Interviewer: The target is a bacterial cupin type-2 domain-containing protein: MIPFHTTVEKARHQLESELQQKFTIMMKHGTMQVEFFAPENIDTQSPHKQDELYIIASGNAIFNRNQERIHCKTGDVLFVPAAMQHRFEHFSEDFATWVIFYGPQGGEIQ

The starting design is a 73-residue minibinder: MTLEEELAELYRQLAAAYDDFYETVPGPIGESNGEPRKNLTEAQKQRIAEDEAEIMRLQREARRVEREIARQQ

Predicted structure:
Amino acid sequence: MIPFHTTVEKARHQLESELQQKFTIMMKHGTMQVEFFAPENIDTQSPHKQDELYIIASGNAIFNRNQERIHCKTGDVLFVPAAMQHRFEHFSEDFATWVIFYGPQGGEIQ
Amino acid sequence: MTLEEELAELYRQLAAAYDDFYETVPGPIGESNGEPRKNLTEAQKQRIAEDEAEIMRLQREARRVEREIARQQ
């Protein structure tokens, strides 16, 4: 059973127990999925099929969304529509973020 | 050159280095997060490693300057 509550400490512990993973799934219901993402060295992710939110859990980074770069830090919320290219760059050693996927494959219709 | 100007230049160099790295092997649209790149030649693997090393070098320099700026504040 996926709990209704999790923490950064629990997420880090779960991720560390999963050999060589950069992200781990913490909650899942319907189309919604919450992951914890802690990249190392270089973020090599590809665009995703669902809309997503990042909520920065620790550290700081430069976020590049479709060639637009911004600085982000703990507590910031970032939105990425489905299929849009994005990645974290220049992230701190303690950088980690919640990732919330939601909605239909291909994203919401505006 | 001031520390702030040095940092701004390092950020420009980092952006260029990241753009070059990702331009070589762009990710496919709509695929699952984290899918590894496939069918790379040894020359491509070597170039990717060299690009990653340059990114890491620039990041270390940028972090050094960031720390110095913070120390002066």

How does it sit?

Designer: Every structure and binding effect here is computed, not measured. On the binder's first helix, Y11 rests against target I62 and H71, Y18 lies on target E89, and D19 forms salt bridges with target R69 and R87. On the second, Q59, R63 and E66 hydrogen-bond to target H90. The connecting loop reaches target P47.

Interviewer: What comes of binder edits P to A at position 28 and E to N at 31?

Designer: They are predicted to be neutral, so the parent sequence, our best so far, stays. A28 gives up a faint contact with target S46. N31 loses the backbone hydrogen bond to target P47, suggesting that bond is dispensable.

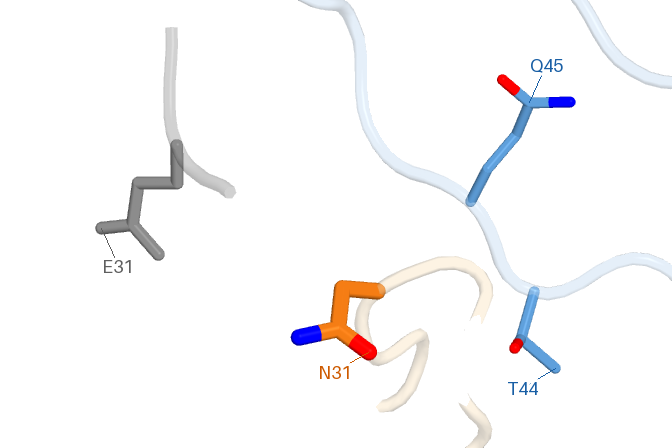
E to N at position 31, with the old side chain gray, the new orange, and target T44 and Q45 blue. Here and below, any dashes link polar atoms that lie close in one sampled model; the text goes by what most predictions agree on, which may be fewer bonds.

Interviewer: And E to D at position 31, I to F at 55 and A to G at 62?

Designer: The predicted effect is negative. D31 loses the bond to target P47, while F55 keeps the contact with target I42. Glycine may destabilize the second helix, but that edit isn't isolated.

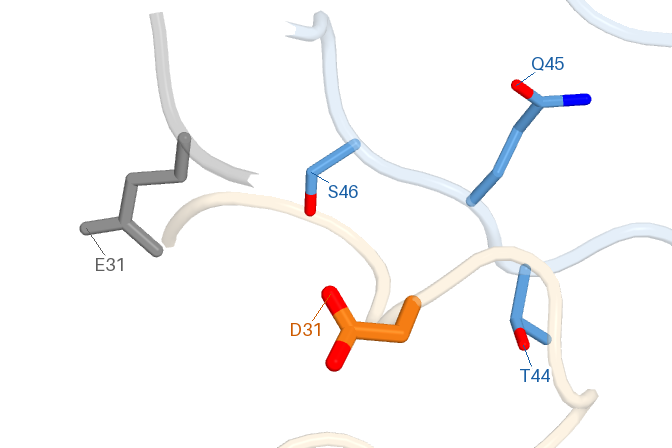
E to D at position 31, with target T44, Q45 and S46.

Interviewer: What about F to Y at position 21, P to Y at 26 and N to Y at 33?

Designer: This variant is predicted to strengthen binding and becomes the parent sequence. The pose shifts. Y21 still rests on target I42, Y33 grazes target P47 and A83, and Y26 hydrogen-bonds to the backbone of target T44, where proline had no lasting contact. That added reach may help, though the edits share the credit.

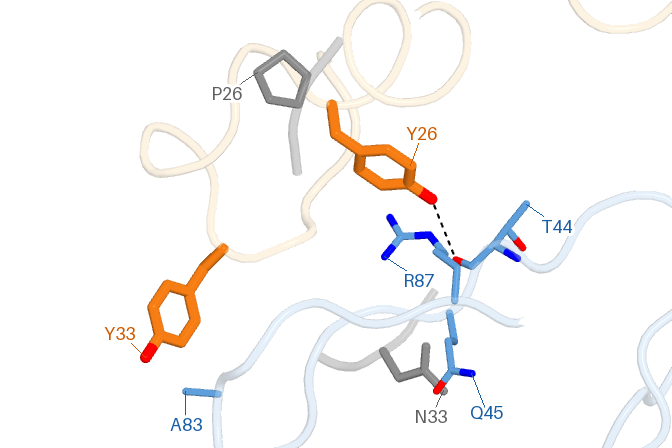
N to Y at position 33 and P to Y at 26, with target T44, Q45, A83 and R87.

Interviewer: Then I to P at position 29 and Q to S at 59?

Designer: The predicted effect is positive, and both edits carry forward. P29 only brushes target Q67, which isoleucine leaned against. S59 hydrogen-bonds to target H90, where glutamine lay against it and bonded to its backbone. A small polar group may fit better there, or proline may steady the loop.

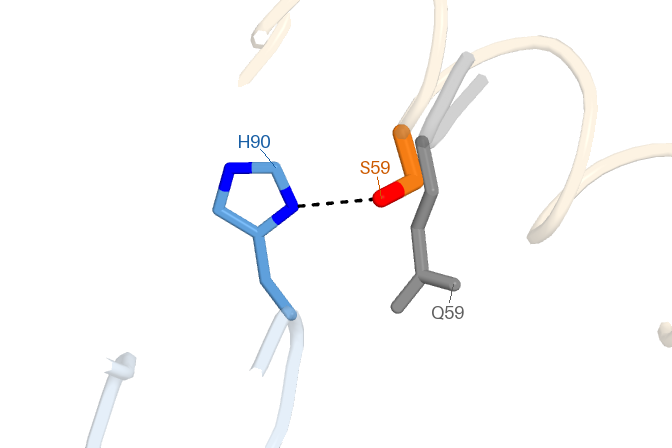
Q to S at position 59, with target H90.

Interviewer: How about Y to K at position 22, Y to Q at 26 and S to T at 59?

Designer: They are predicted to be strongly deleterious. In the parent sequence, Y22 and Y26 now lie against target R87, and Y22 hydrogen-bonds to target E89. The variant can't be placed reliably, so blaming the loss of rings beside that arginine is an inference.

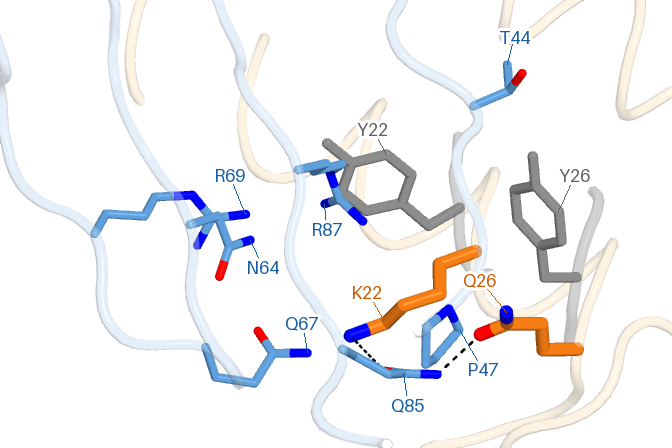
Y to K at position 22 and Y to Q at 26, with target residues including T44, Q85 and R87.

Interviewer: And L to H at position 14, G to S at 30 and E to F at 66?

Designer: Predicted binding weakens sharply, and no trustworthy pose emerges. The parent sequence meets target H90 with nonpolar L14 and a hydrogen bond from E66. Phenylalanine can't make that bond, which may contribute.

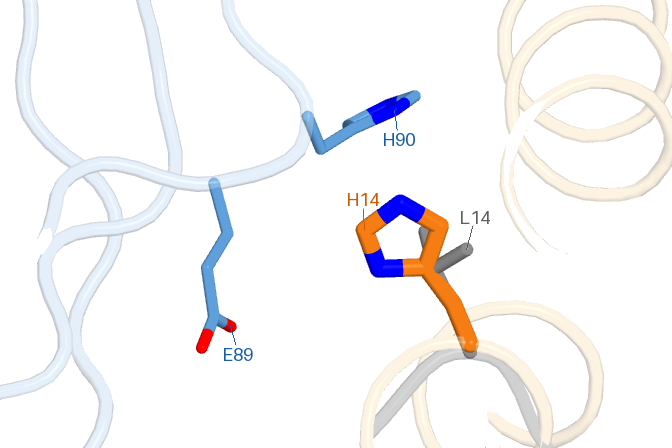
L to H at position 14, with target E89 and H90.

Interviewer: What of Y to E at position 21, E to I at 31 and I to K at 55?

Designer: The predicted effect is strongly negative. E21 still meets target I42 and K55 skims it, but charges probably suit that hydrophobic side chain poorly. Binder D19 also gains a salt bridge to target R87 while approaching the like charge of target E89.

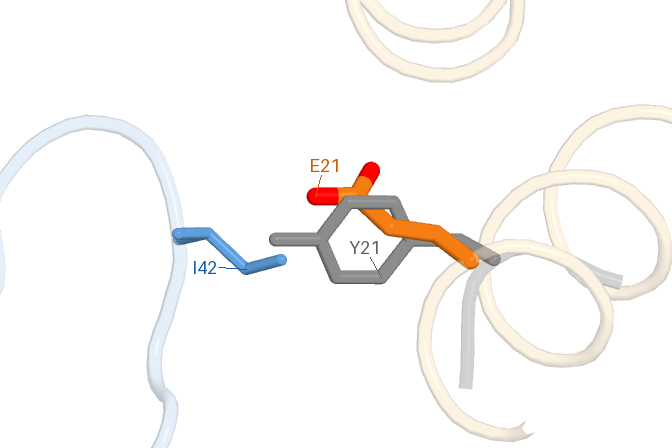
Y to E at position 21, with target I42.

Interviewer: Take Y to L at position 33, S to L at 59 and A to Y at 62.

Designer: That is predicted to weaken binding greatly. L33 loses tyrosine's hold on target Q85. L59 and Y62 press against target H90 without serine's hydrogen bond, and the pose shifts, taking binder Y11 off target H71. Crowding around H90 is one plausible cause.

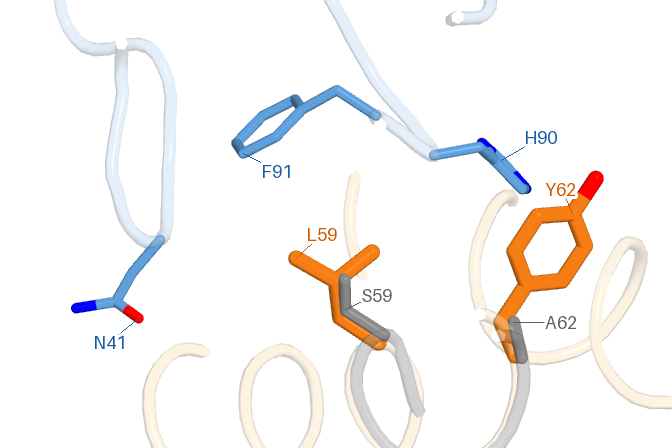
S to L at position 59 and A to Y at 62, with target N41, H90 and F91.

Interviewer: And G to D at position 30 with R to Y at 63?

Designer: The pair is predicted to be deleterious. R63 hydrogen-bonds to target N60 and the backbone of target H90. Y63 bonds to the backbone of target F91 instead, in a shifted pose that separates binder Y21 from target I42. Arginine's branched hydrogen-bond donor may help set the binder's position.

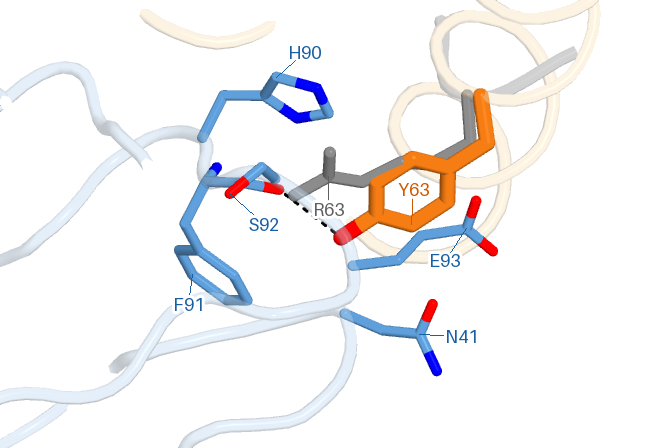
R to Y at position 63, with target residues including H90, F91 and E93.

Interviewer: What about Y to K at position 11 and R to E at 63?

Designer: Binding is predicted to weaken. As the pose shifts, K11 keeps target I62 but leaves target H71. E63 loses arginine's hydrogen bonds and sits near target E93, where the negative charges probably repel.

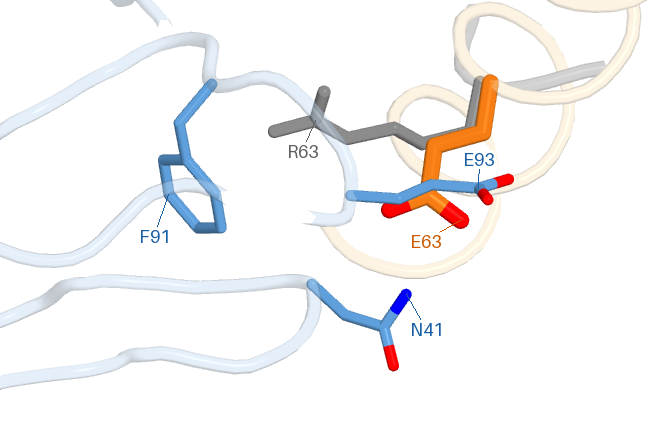
R to E at position 63, with target N41, F91 and E93.

Interviewer: Then Y to R at position 11, E to Q at 31 and G to P at 34?

Designer: A large negative effect is predicted. P34 gains contact with target P47 and Q85, but R11 merely grazes target H71 and leaves target I62, while binder Y26 comes off target R87. The new loop contacts apparently don't repay the lost aromatic packing.

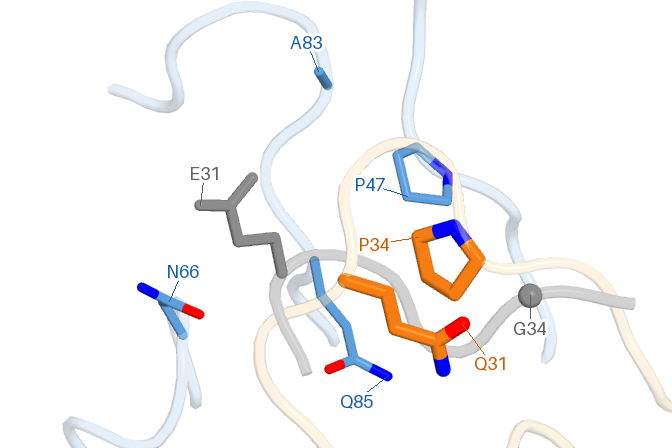
G to P at position 34 and E to Q at 31, with target P47, N66, A83 and Q85.

Interviewer: How do Y to R at position 22, I to V at 55 and A to H at 62 fare?

Designer: They are predicted to be highly deleterious. The pose is too uncertain to read contacts from. Replacing the ring beside target R87 with another positive charge could cause repulsion, as lysine there might.

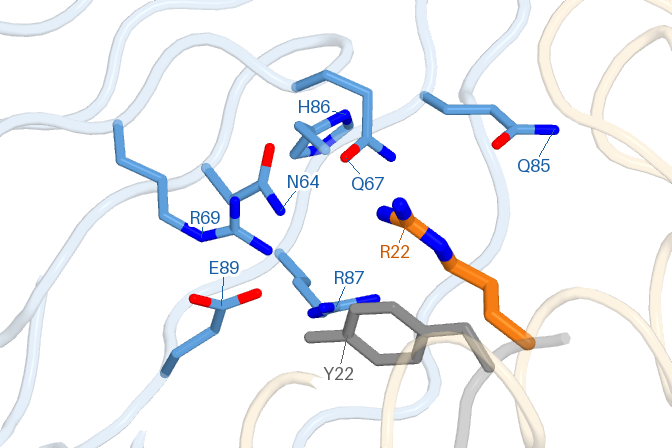
Y to R at position 22, with target residues including R69, R87 and E89.

Interviewer: And Y to A at position 21 with R to H at 63?

Designer: Together they are predicted to weaken binding severely. A21 no longer reaches target I42. H63 still touches target H90 but lacks arginine's hydrogen bonds to it and to target N60. Either shortened side chain could be responsible.

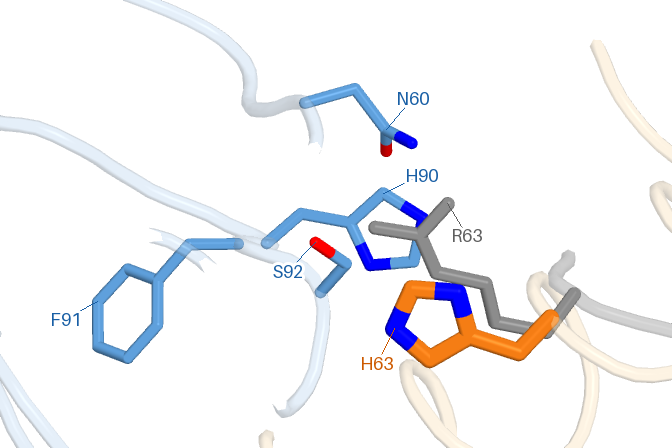
R to H at position 63, with target N60, H90, F91 and S92.

Interviewer: What about Y to K at position 26, S to L at 59 and R to Y at 63?

Designer: The predicted effect is strongly negative, with no dependable placement. The edits remove a ring from beside target R87 and replace side chains that hydrogen-bond to target H90, so both patches may suffer.

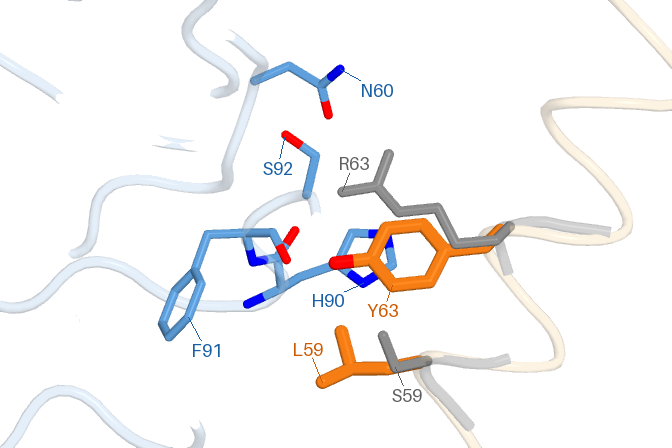
R to Y at position 63 and S to L at 59, with target N60, H90, F91 and S92.

Interviewer: And Y to Q at position 33 with S to D at 59?

Designer: Predicted binding is about unchanged, and the parent sequence stays. D59 preserves a hydrogen bond to target H90, consistent with a short polar side chain sufficing. Q33 lets go of target Q85, so that contact seems optional.

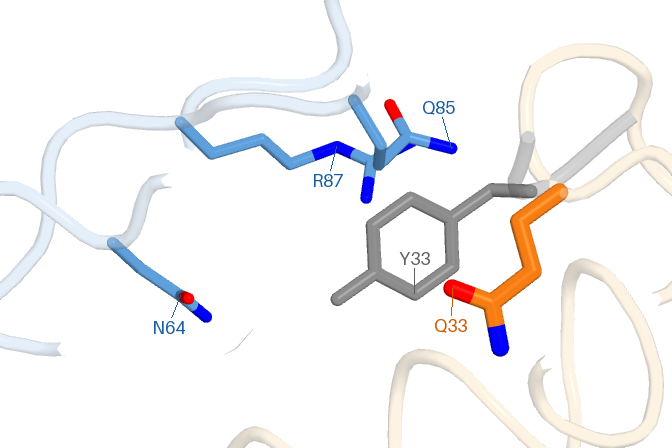
Y to Q at position 33, with target N64, Q85 and R87.

Interviewer: What follows from L to I at position 14 and R to Q at 63?

Designer: They are predicted to weaken binding. In a shifted pose, I14 meets target E89 in place of H90, and Q63 bonds to the backbone of target F91, leaving target N60 and H90. Being polar may not be enough to replace arginine.

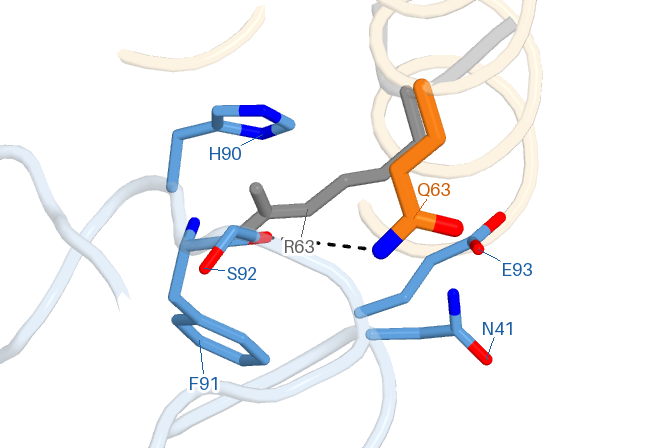
R to Q at position 63, with target residues including H90, F91 and E93.

Interviewer: And Y to F at position 22, P to W at 29 and E to F at 31?

Designer: This variant is predicted to be neutral and isn't kept. F22 loses the hydrogen bond to target E89 but stays against target R87, suggesting the ring matters more than the hydroxyl. However, W29 adds hydrogen bonds to target N66 and Q85 while binder Y26 leaves target R87, so gains and losses may cancel.

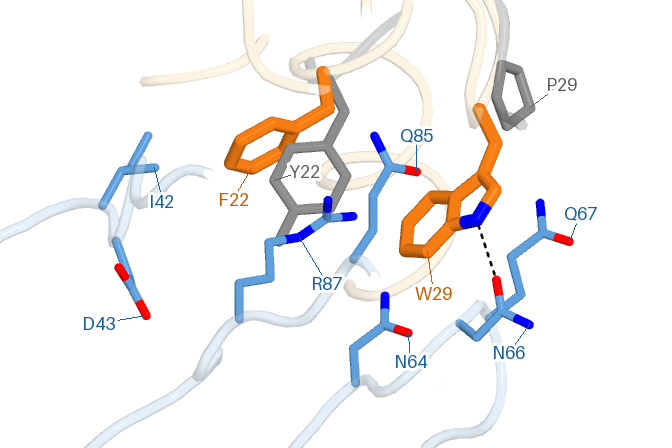
Y to F at position 22 and P to W at 29, with target residues including I42, N66, Q85 and R87.

Interviewer: Which design comes out best overall?

Designer: The one carrying Y21, Y26, P29, Y33 and S59. It is predicted to bind far better than the start, with a confidently modelled interface: MTLEEELAELYRQLAAAYDDYYETVYGPPGESYGEPRKNLTEAQKQRIAEDEAEIMRLSREARRVEREIARQQ

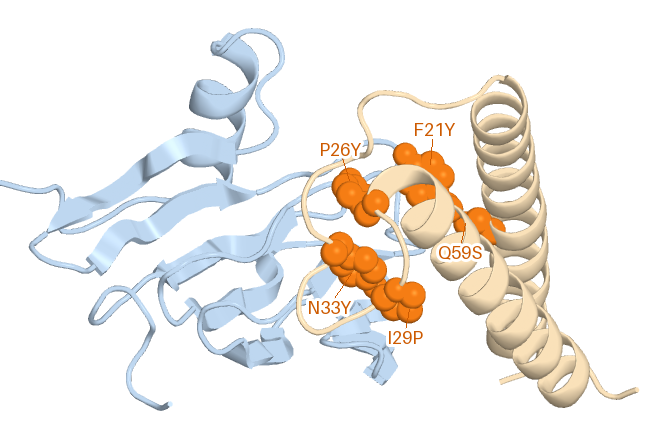
The whole final complex, with the target pale blue, the binder pale orange, and side chains that differ from the start as orange spheres.

Interviewer: So what does this target want from a binder?

Designer: The edits come in groups, so single-position preferences are inferences. Around target H90, the predictions favor nonpolar L14, hydrogen bonds from Y18 and E66, a short polar residue such as serine or aspartate at binder position 59, and arginine at 63, which also reaches target N60. Every variant replacing that arginine has weaker predicted binding.

Along the binder's first helix they favor aromatic rings: Y11 against target I62 and H71, Y21 against target I42, and Y26 with tyrosine or perhaps phenylalanine at 22 against target R87. Binder D19 supplies a negative charge for target R69. The loop seems more forgiving, though extra contacts there don't guarantee a gain.

The predictions argue against charges beside target I42, positive side chains replacing the rings at binder positions 11, 22 and 26, an acid near target E93, and bulky nonpolar groups in place of the hydrogen bonds to target H90.